The target is bacterial DNA-directed RNA polymerase subunit beta.

Target sequence: MDVTLAAAQQKIDILTVVDTETVKAYWNKSSPSRTPSQDPQSPTGLDHNNKFMICTGSRGIISGQGTGDLSFRANVGDTVGFVGTSAYNNEIDAVIIYKIKKFSGTDVFNQFNANVYVRKEAVQPDPNSETRDGLPALHVPTNFSSFEASVRQSGTEGFGVCFALYTLADNGQRQDLYGYFWWDPTITVA

Starting minibinder: SMSKEEKLFKAFAKMFGFPNVEEARERFNPKDKESLRKAIKELHKRFPGSKKIKELLEAIEEYYSS

Folding the sequences together gives this model.
């Protein structure tokens, strides 16, 4: 008797959209008290506003889709990845999540680890295409990153999520470091 | 022209940074339809100049309107 007991591991992706303009409006470096940290080991703390988690691939959203605190269904062993972005696809301001650690609550997830890799022939639109629509596409080296962990048990966990914010320089080409920030979202797994 | 489904997964891949439509399709959960639609609608209100968010909202609305 053959019994297939395996359920496919679910890959759950959480995209964090950061409202970088609102963050920068307060942290404009106009005084020492409003100068954001330049040290990734001591990021500037933020509240839960202006960060929006969009989740896909869960076994069902319970609440908090598109907010700073998220609740969804998952099984033990499912994989969760975190990716950060500005609202404009990192083209102007850019966000890089560089650290995720437990801050409070239940050990819902095993350790988050950075997963940074290159796909040597990833597809990008060709800015010089004759049709001006980006096709045929370029196949070029492209970096991808996420922080990934597996689900350990149900519960609610609070995280310290640290990100670097870059802003587009006046020449329109270079993205320069603006500062290092963190906040402590909660994720509930049922 | 692209089908409503293809437009949806292309916009979805763009939003989440997936390298292609096939990976976006594999990661999309239809049960998240209403929660995703609501969340993207709120993001569009907050970031009306974001072409990426607007395109995804339009693709979602078209896909589920028929």
């Amino acid at each position: 008797m053959d019994v297939t007991l395996a359920a496919a591991q679910q890959k759950i992706d959480i995209l964090t959209v950061v409202d970088t303009e609102t963050v920068k409006a307060y942290w404009n470096k106009s005084s020492p008290s409003r100068t954001p940290s330049q040290d990734p080991q001591s990021p500037t703390g933020l509240d839960h506003n202006n960060k929006f988690m969009i989740c896909t691939g869960s076994r069902g959203i319970i609440s908090g889709q598109g907010t700073g605190d998220l609740s969804f269904r998952a099984n033990v062993g499912d994989t969760v990845g975190f990716v950060g972005t500005s609202a404009y696809n990192n083209e102007i301001d850019a966000v890089i999540i560089y650290k995720i650690k437990k801050f409070s609550g239940t050990d819902v997830f095993n350790q988050f680890n950075a997963n940074v890799y290159v796909r040597k022939e990833a597809v990008q639109p060709d800015p010089n295409s004759e049709t001006r629509d980006g096709l045929p596409a370029l196949h070029v080296p492209t970096n991808f990153s996420s922080f990934e962990a597996s689900v350990r048990q149900s519960g609610t966990e609070g995280f310290g999520v640290c990100f670097a914010l870059y802003t587009l320089a006046d020449n329109g080409q270079r993205q320069d470091l603006y500062g290092y920030f963190w906040w402590d979202p909660t994720i509930t797994v049922a | 022209s692209m089908s409503k489904e293809e437009k949806l997964f292309k916009a979805f891949a763009k939003m989440f940074g997936f390298p292609n439509v096939e990976e976006a399709r594999e990661r999309f959960n239809p049960k998240d339809k209403e929660s995703l639609r609501k969340a993207i609608k709120e993001l569009h209100k907050r970031f009306p100049g974001s072409k990426k968010i607007k395109e995804l909202l339009e693709a979602i609305e078209e896909y589920y309107s028929s």

However plausible they look, all structures and binding effects here are predictions, not measurements.

In the model, does M15F tighten or loosen the complex?

Result: It loosens it greatly. The binder's Met15, in the first helix, packs against target Leu15, but the mutant has no reliable placement. The larger, stiffer ring may not fit these surroundings. The starting design remains the parent, our best so far.

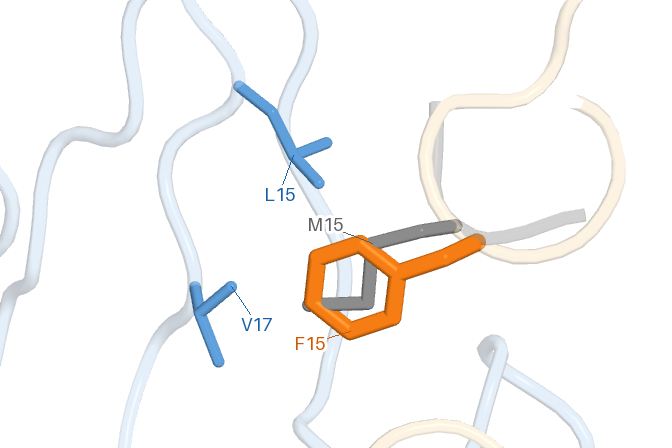
M15F overlaid on the parent's pose near target Leu15 and Val17, with the old side chain gray, the new orange and the target blue. Dashes in these pictures mark polar contacts in a single prediction; the text counts only contacts that most of the models share.

Is F28S/L36I predicted to enhance affinity, reduce it or leave it alone?

Result: It enhances it, and both mutations carry forward. Loop position 28 only grazes the target either way, while Ile36, in the third helix, packs against target Thr56 more than leucine did. That may help, although the binder's Phe12 and Arg27 lose contacts and neither mutation is tested alone.

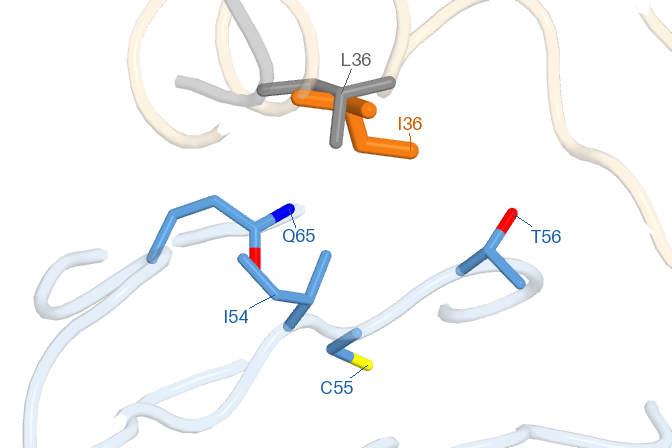
L36I beside target Ile54, Thr56 and Gln65.

Should F47M count as a predicted downgrade from the parent?

Result: Yes, a large one. The binder's loop residue Phe47 rests against target Asp19, Phe52 and Ala87, and with methionine the model cannot settle on an arrangement. A flexible chain probably replaces that broad, flat ring poorly.

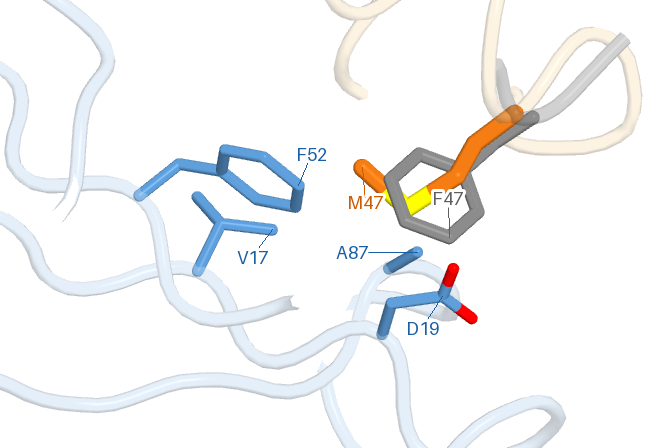
F47M with target Asp19, Phe52 and Ala87.

For modelled binding, is D32T an upgrade or a downgrade?

Result: A steep downgrade. Asp32, in the binder's third helix, hydrogen-bonds to the backbone of target Gly57. The mutant docks unconvincingly, perhaps because neutral, branched threonine cannot engage this loop as a carboxylate does.

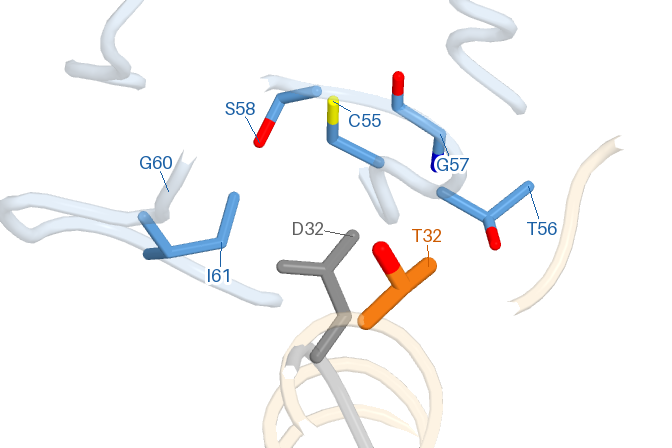
D32T overlaid on the parent's pose near target Thr56, Gly57 and Ser58.

Does F18H tighten or loosen the computed complex?

Result: It loosens it. The binder's loop residue Phe18 packs against target Asp13, whereas histidine hydrogen-bonds to it. That bond may not repay the loss of nonpolar surface and the cost of taking polar groups out of water.

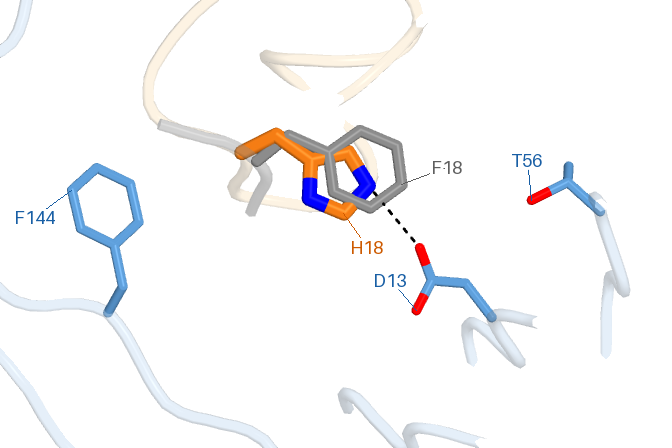
F18H near target Asp13, Thr56 and Phe144.

On the current parent, how would you categorise the predicted effect of M15F on affinity?

Result: Affinity-enhancing, and it is kept. Methionine touches target Leu15 and Asn89, while phenylalanine lies against Leu15 and Ile54, a hydrophobic strand surface that suits a ring. The same mutation failed before F28S/L36I, so its value appears to depend on the rest of the binder.

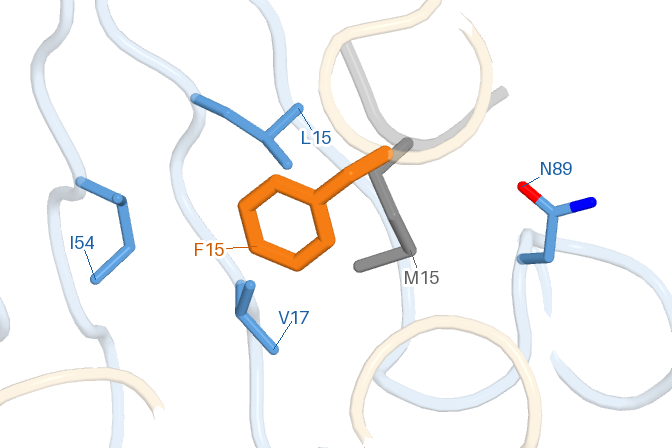
M15F among target Leu15, Val17, Ile54 and Asn89.

Is N29I/A39E a downgrade in the predictions?

Result: Yes, a severe one, with no dependable binding geometry. In the parent, loop residue Asn29 touches target Gly57 and hydrogen-bonds to the Ser58 backbone, while helical Ala39 sits against target Gln65. Isoleucine's side chain cannot hydrogen-bond and glutamate adds bulk and charge, so either could be responsible.

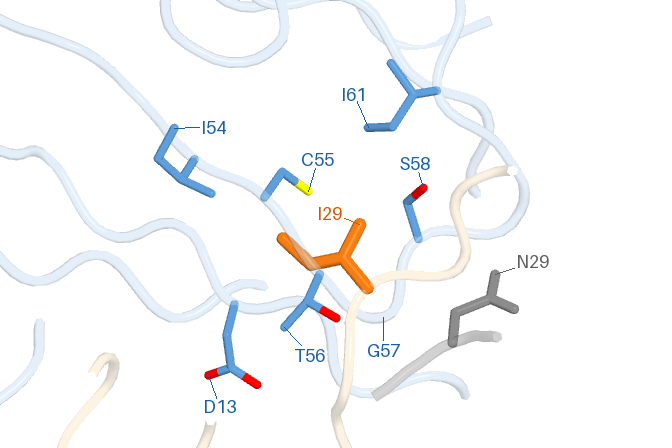
N29I overlaid on the parent's pose near target Gly57 and Ser58.

Does the model make P19E an upgrade or a downgrade?

Result: A major downgrade. The binder's Pro19 nestles against target Arg119 and Phe144. Glutamate might in principle pair with that arginine, yet the mutant finds no convincing position. Proline's nonpolar ring, or its stiffening of the loop, probably matters more.

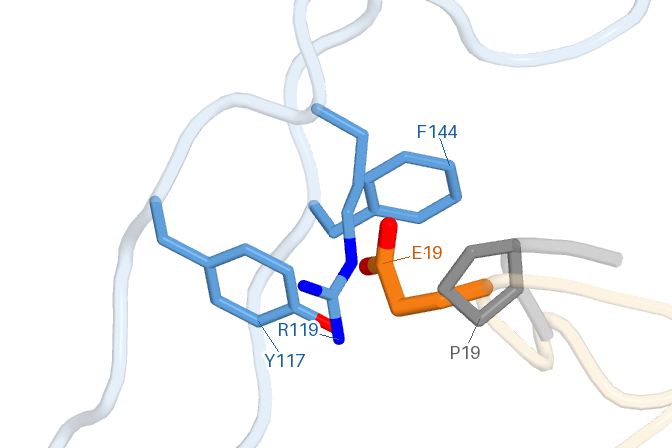
P19E overlaid on the parent's pose near target Tyr117, Arg119 and Phe144.

Is D32N expected to tighten or loosen the complex?

Result: It loosens it sharply. The binder's Asp32 hydrogen-bonds with target Gly57 and Ser58. Asparagine instead bonds to the backbone at Thr56, Gly57 and Ile61, while the binder's Ser35 and Ile36 lose packing. The contacts alone hardly explain so large a drop, but both replacements here remove the negative charge, suggesting that it matters.

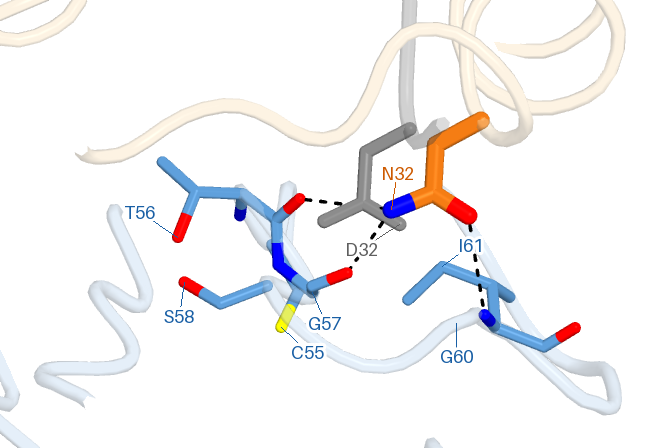
D32N beside target Thr56, Gly57, Ser58 and Ile61.

Does K52V enhance or reduce computed affinity, or is it neutral?

Result: It enhances it, giving a new parent. Lys52, in the binder's fourth helix, packs against target Asn89 and hydrogen-bonds to it. Valine retains just the packing. The contacts offer no clear cause, though a compact side chain may cost less to hold still.

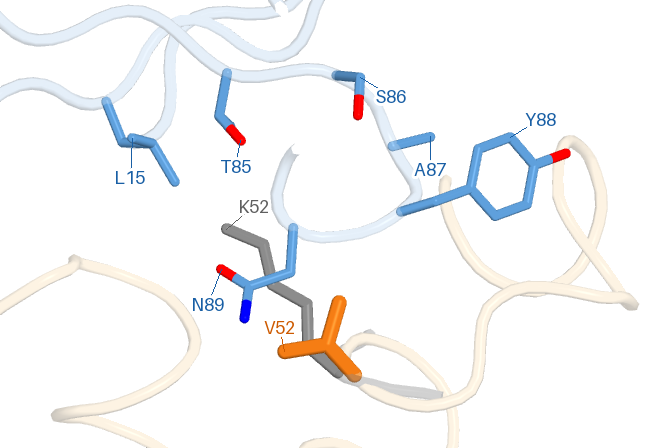
K52V near target Ala87, Tyr88 and Asn89.

Should we regard V21I/I60L as a modelled downgrade?

Result: No, essentially a lateral move, and the parent stays. These conservative swaps lie in the binder's second and fourth helices, and neither position touches the target consistently before or after.

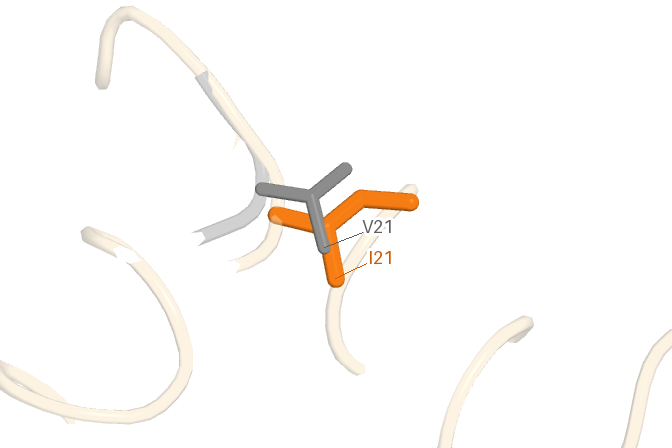
V21I, with no target residue close enough to draw.

For predicted binding, is F16L/F18Y an upgrade or a downgrade?

Result: A large downgrade. Phe16, in the binder's first helix, spans target Leu15, Ile54 and Thr56, whereas leucine reaches only Leu15. The neighbouring Phe15 also loses target Ile54. Tyr18 stays against target Asp13 and adds a hydrogen bond to Thr56. Thinner hydrophobic packing is a plausible cause, but the mutations cannot be separated.

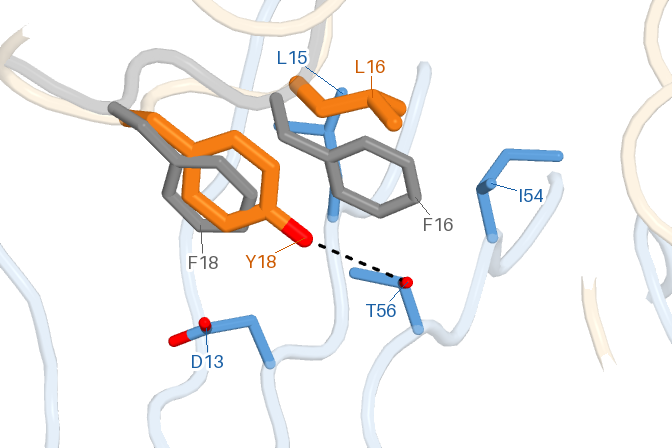
F16L/F18Y with target Asp13, Leu15, Ile54 and Thr56.

In the model, does E23D/A39K tighten or loosen the complex?

Result: It loosens it drastically, leaving the binder's placement uncertain. Glu23, in the second helix, forms a salt bridge with target Arg119 that shorter aspartate may struggle to make. Lysine may also crowd target Gln65, where Ala39 sits. Either could account for the loss.

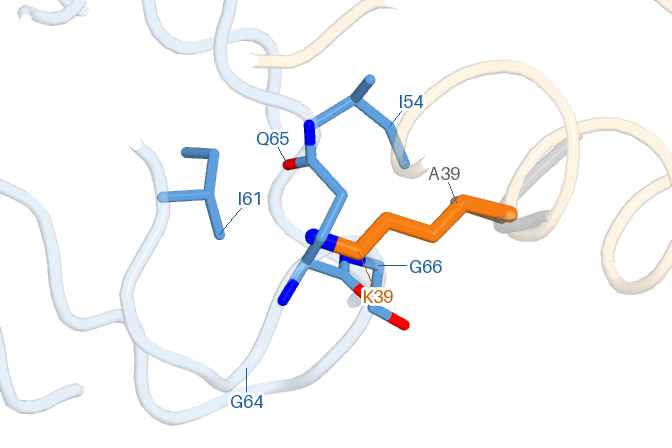
A39K overlaid on the parent's pose near target Ile61 and Gln65.

How would you categorise F12L for predicted affinity?

Result: Affinity-neutral, so it is not adopted. In this parent, first-helix Phe12 touches target Thr56. Leucine has no lasting contact, suggesting that this one contributes little.

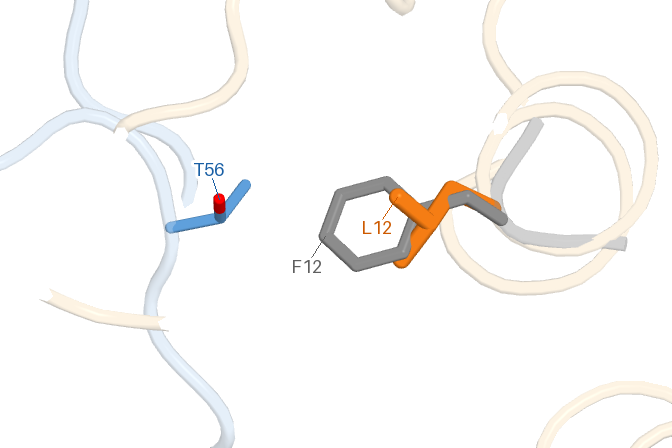
F12L near target Thr56.

Is F12L/K33F/I60L a computed downgrade from the parent?

Result: No, an upgrade, and all three mutations are kept. None of the new side chains steadily touches the target, but the binder's Asn29 and Asp32 gain hydrogen bonds to target Thr56 as Ile36 loses its packing there. The effect may be indirect, through the binder's own shape. K33F, in the third helix, is the only untried mutation, but the gain could require the combination.

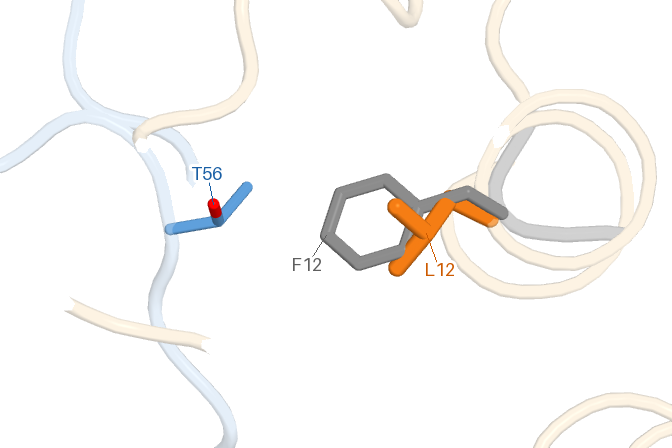
F12L, from the triple mutant, near target Thr56.

For modelled binding, is F15L an upgrade or a downgrade?

Result: A downgrade, so phenylalanine stays. The binder's Phe15 covers target Leu15, Val17 and Ile54, while leucine touches only Leu15. The hydrogen bonds from Asn29 and Asp32 to target Thr56 also disappear. In this setting, the ring seems to fill the hydrophobic patch better.

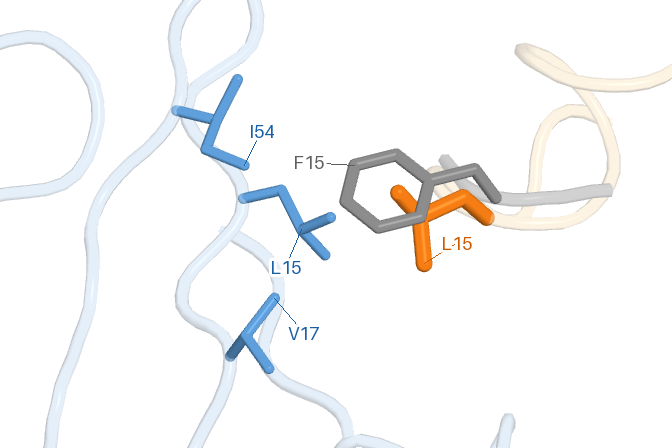
F15L against target Leu15, Val17 and Ile54.

The best design overall is F12L/M15F/F28S/K33F/L36I/K52V/I60L, predicted to bind far better than the start, with a confidently modelled interface.

Final sequence: SMSKEEKLFKALAKFFGFPNVEEARERSNPKDFESIRKAIKELHKRFPGSKVIKELLEALEEYYSS

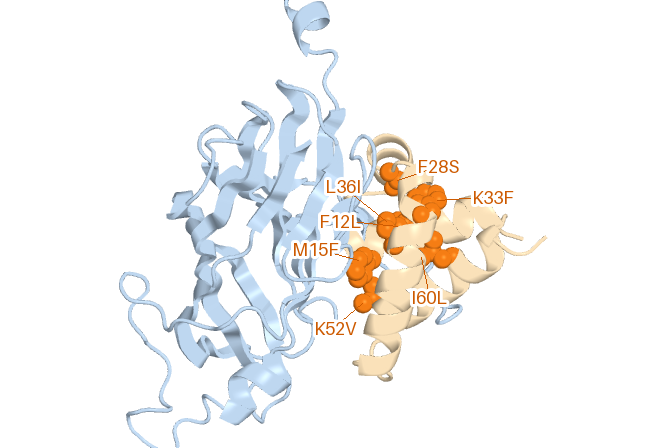
The final complex, with the target pale blue, the binder pale orange and side chains that differ from the start as orange spheres.

What does this target want? The predictions favor broad hydrophobic coverage of its strands. The binder's Phe15 and Phe16 together cover target Leu15, Val17 and Ile54, although Phe15 helps only once F28S/L36I is present. Ile36 and Leu43 add packing on target Ile54, and Phe47 lies against target Phe52. Nonpolar rings are also favored at binder positions 18 and 19, and compact valine at 52.

Around that core, the models favor Asp32 against the target's Thr56–Gly57 stretch, with Asn29 bonding alongside. They also retain salt bridges from the binder's Glu23, Arg27 and Arg46 to target Arg119, Asp13 and Asp19, respectively, though none is tested alone.

The predictions argue against replacing the central phenylalanines with leucine or methionine, neutralising Asp32, or trading ring packing for a polar contact. Long, charged residues in place of the binder's Ala39 also look risky, although both examples come paired with another mutation.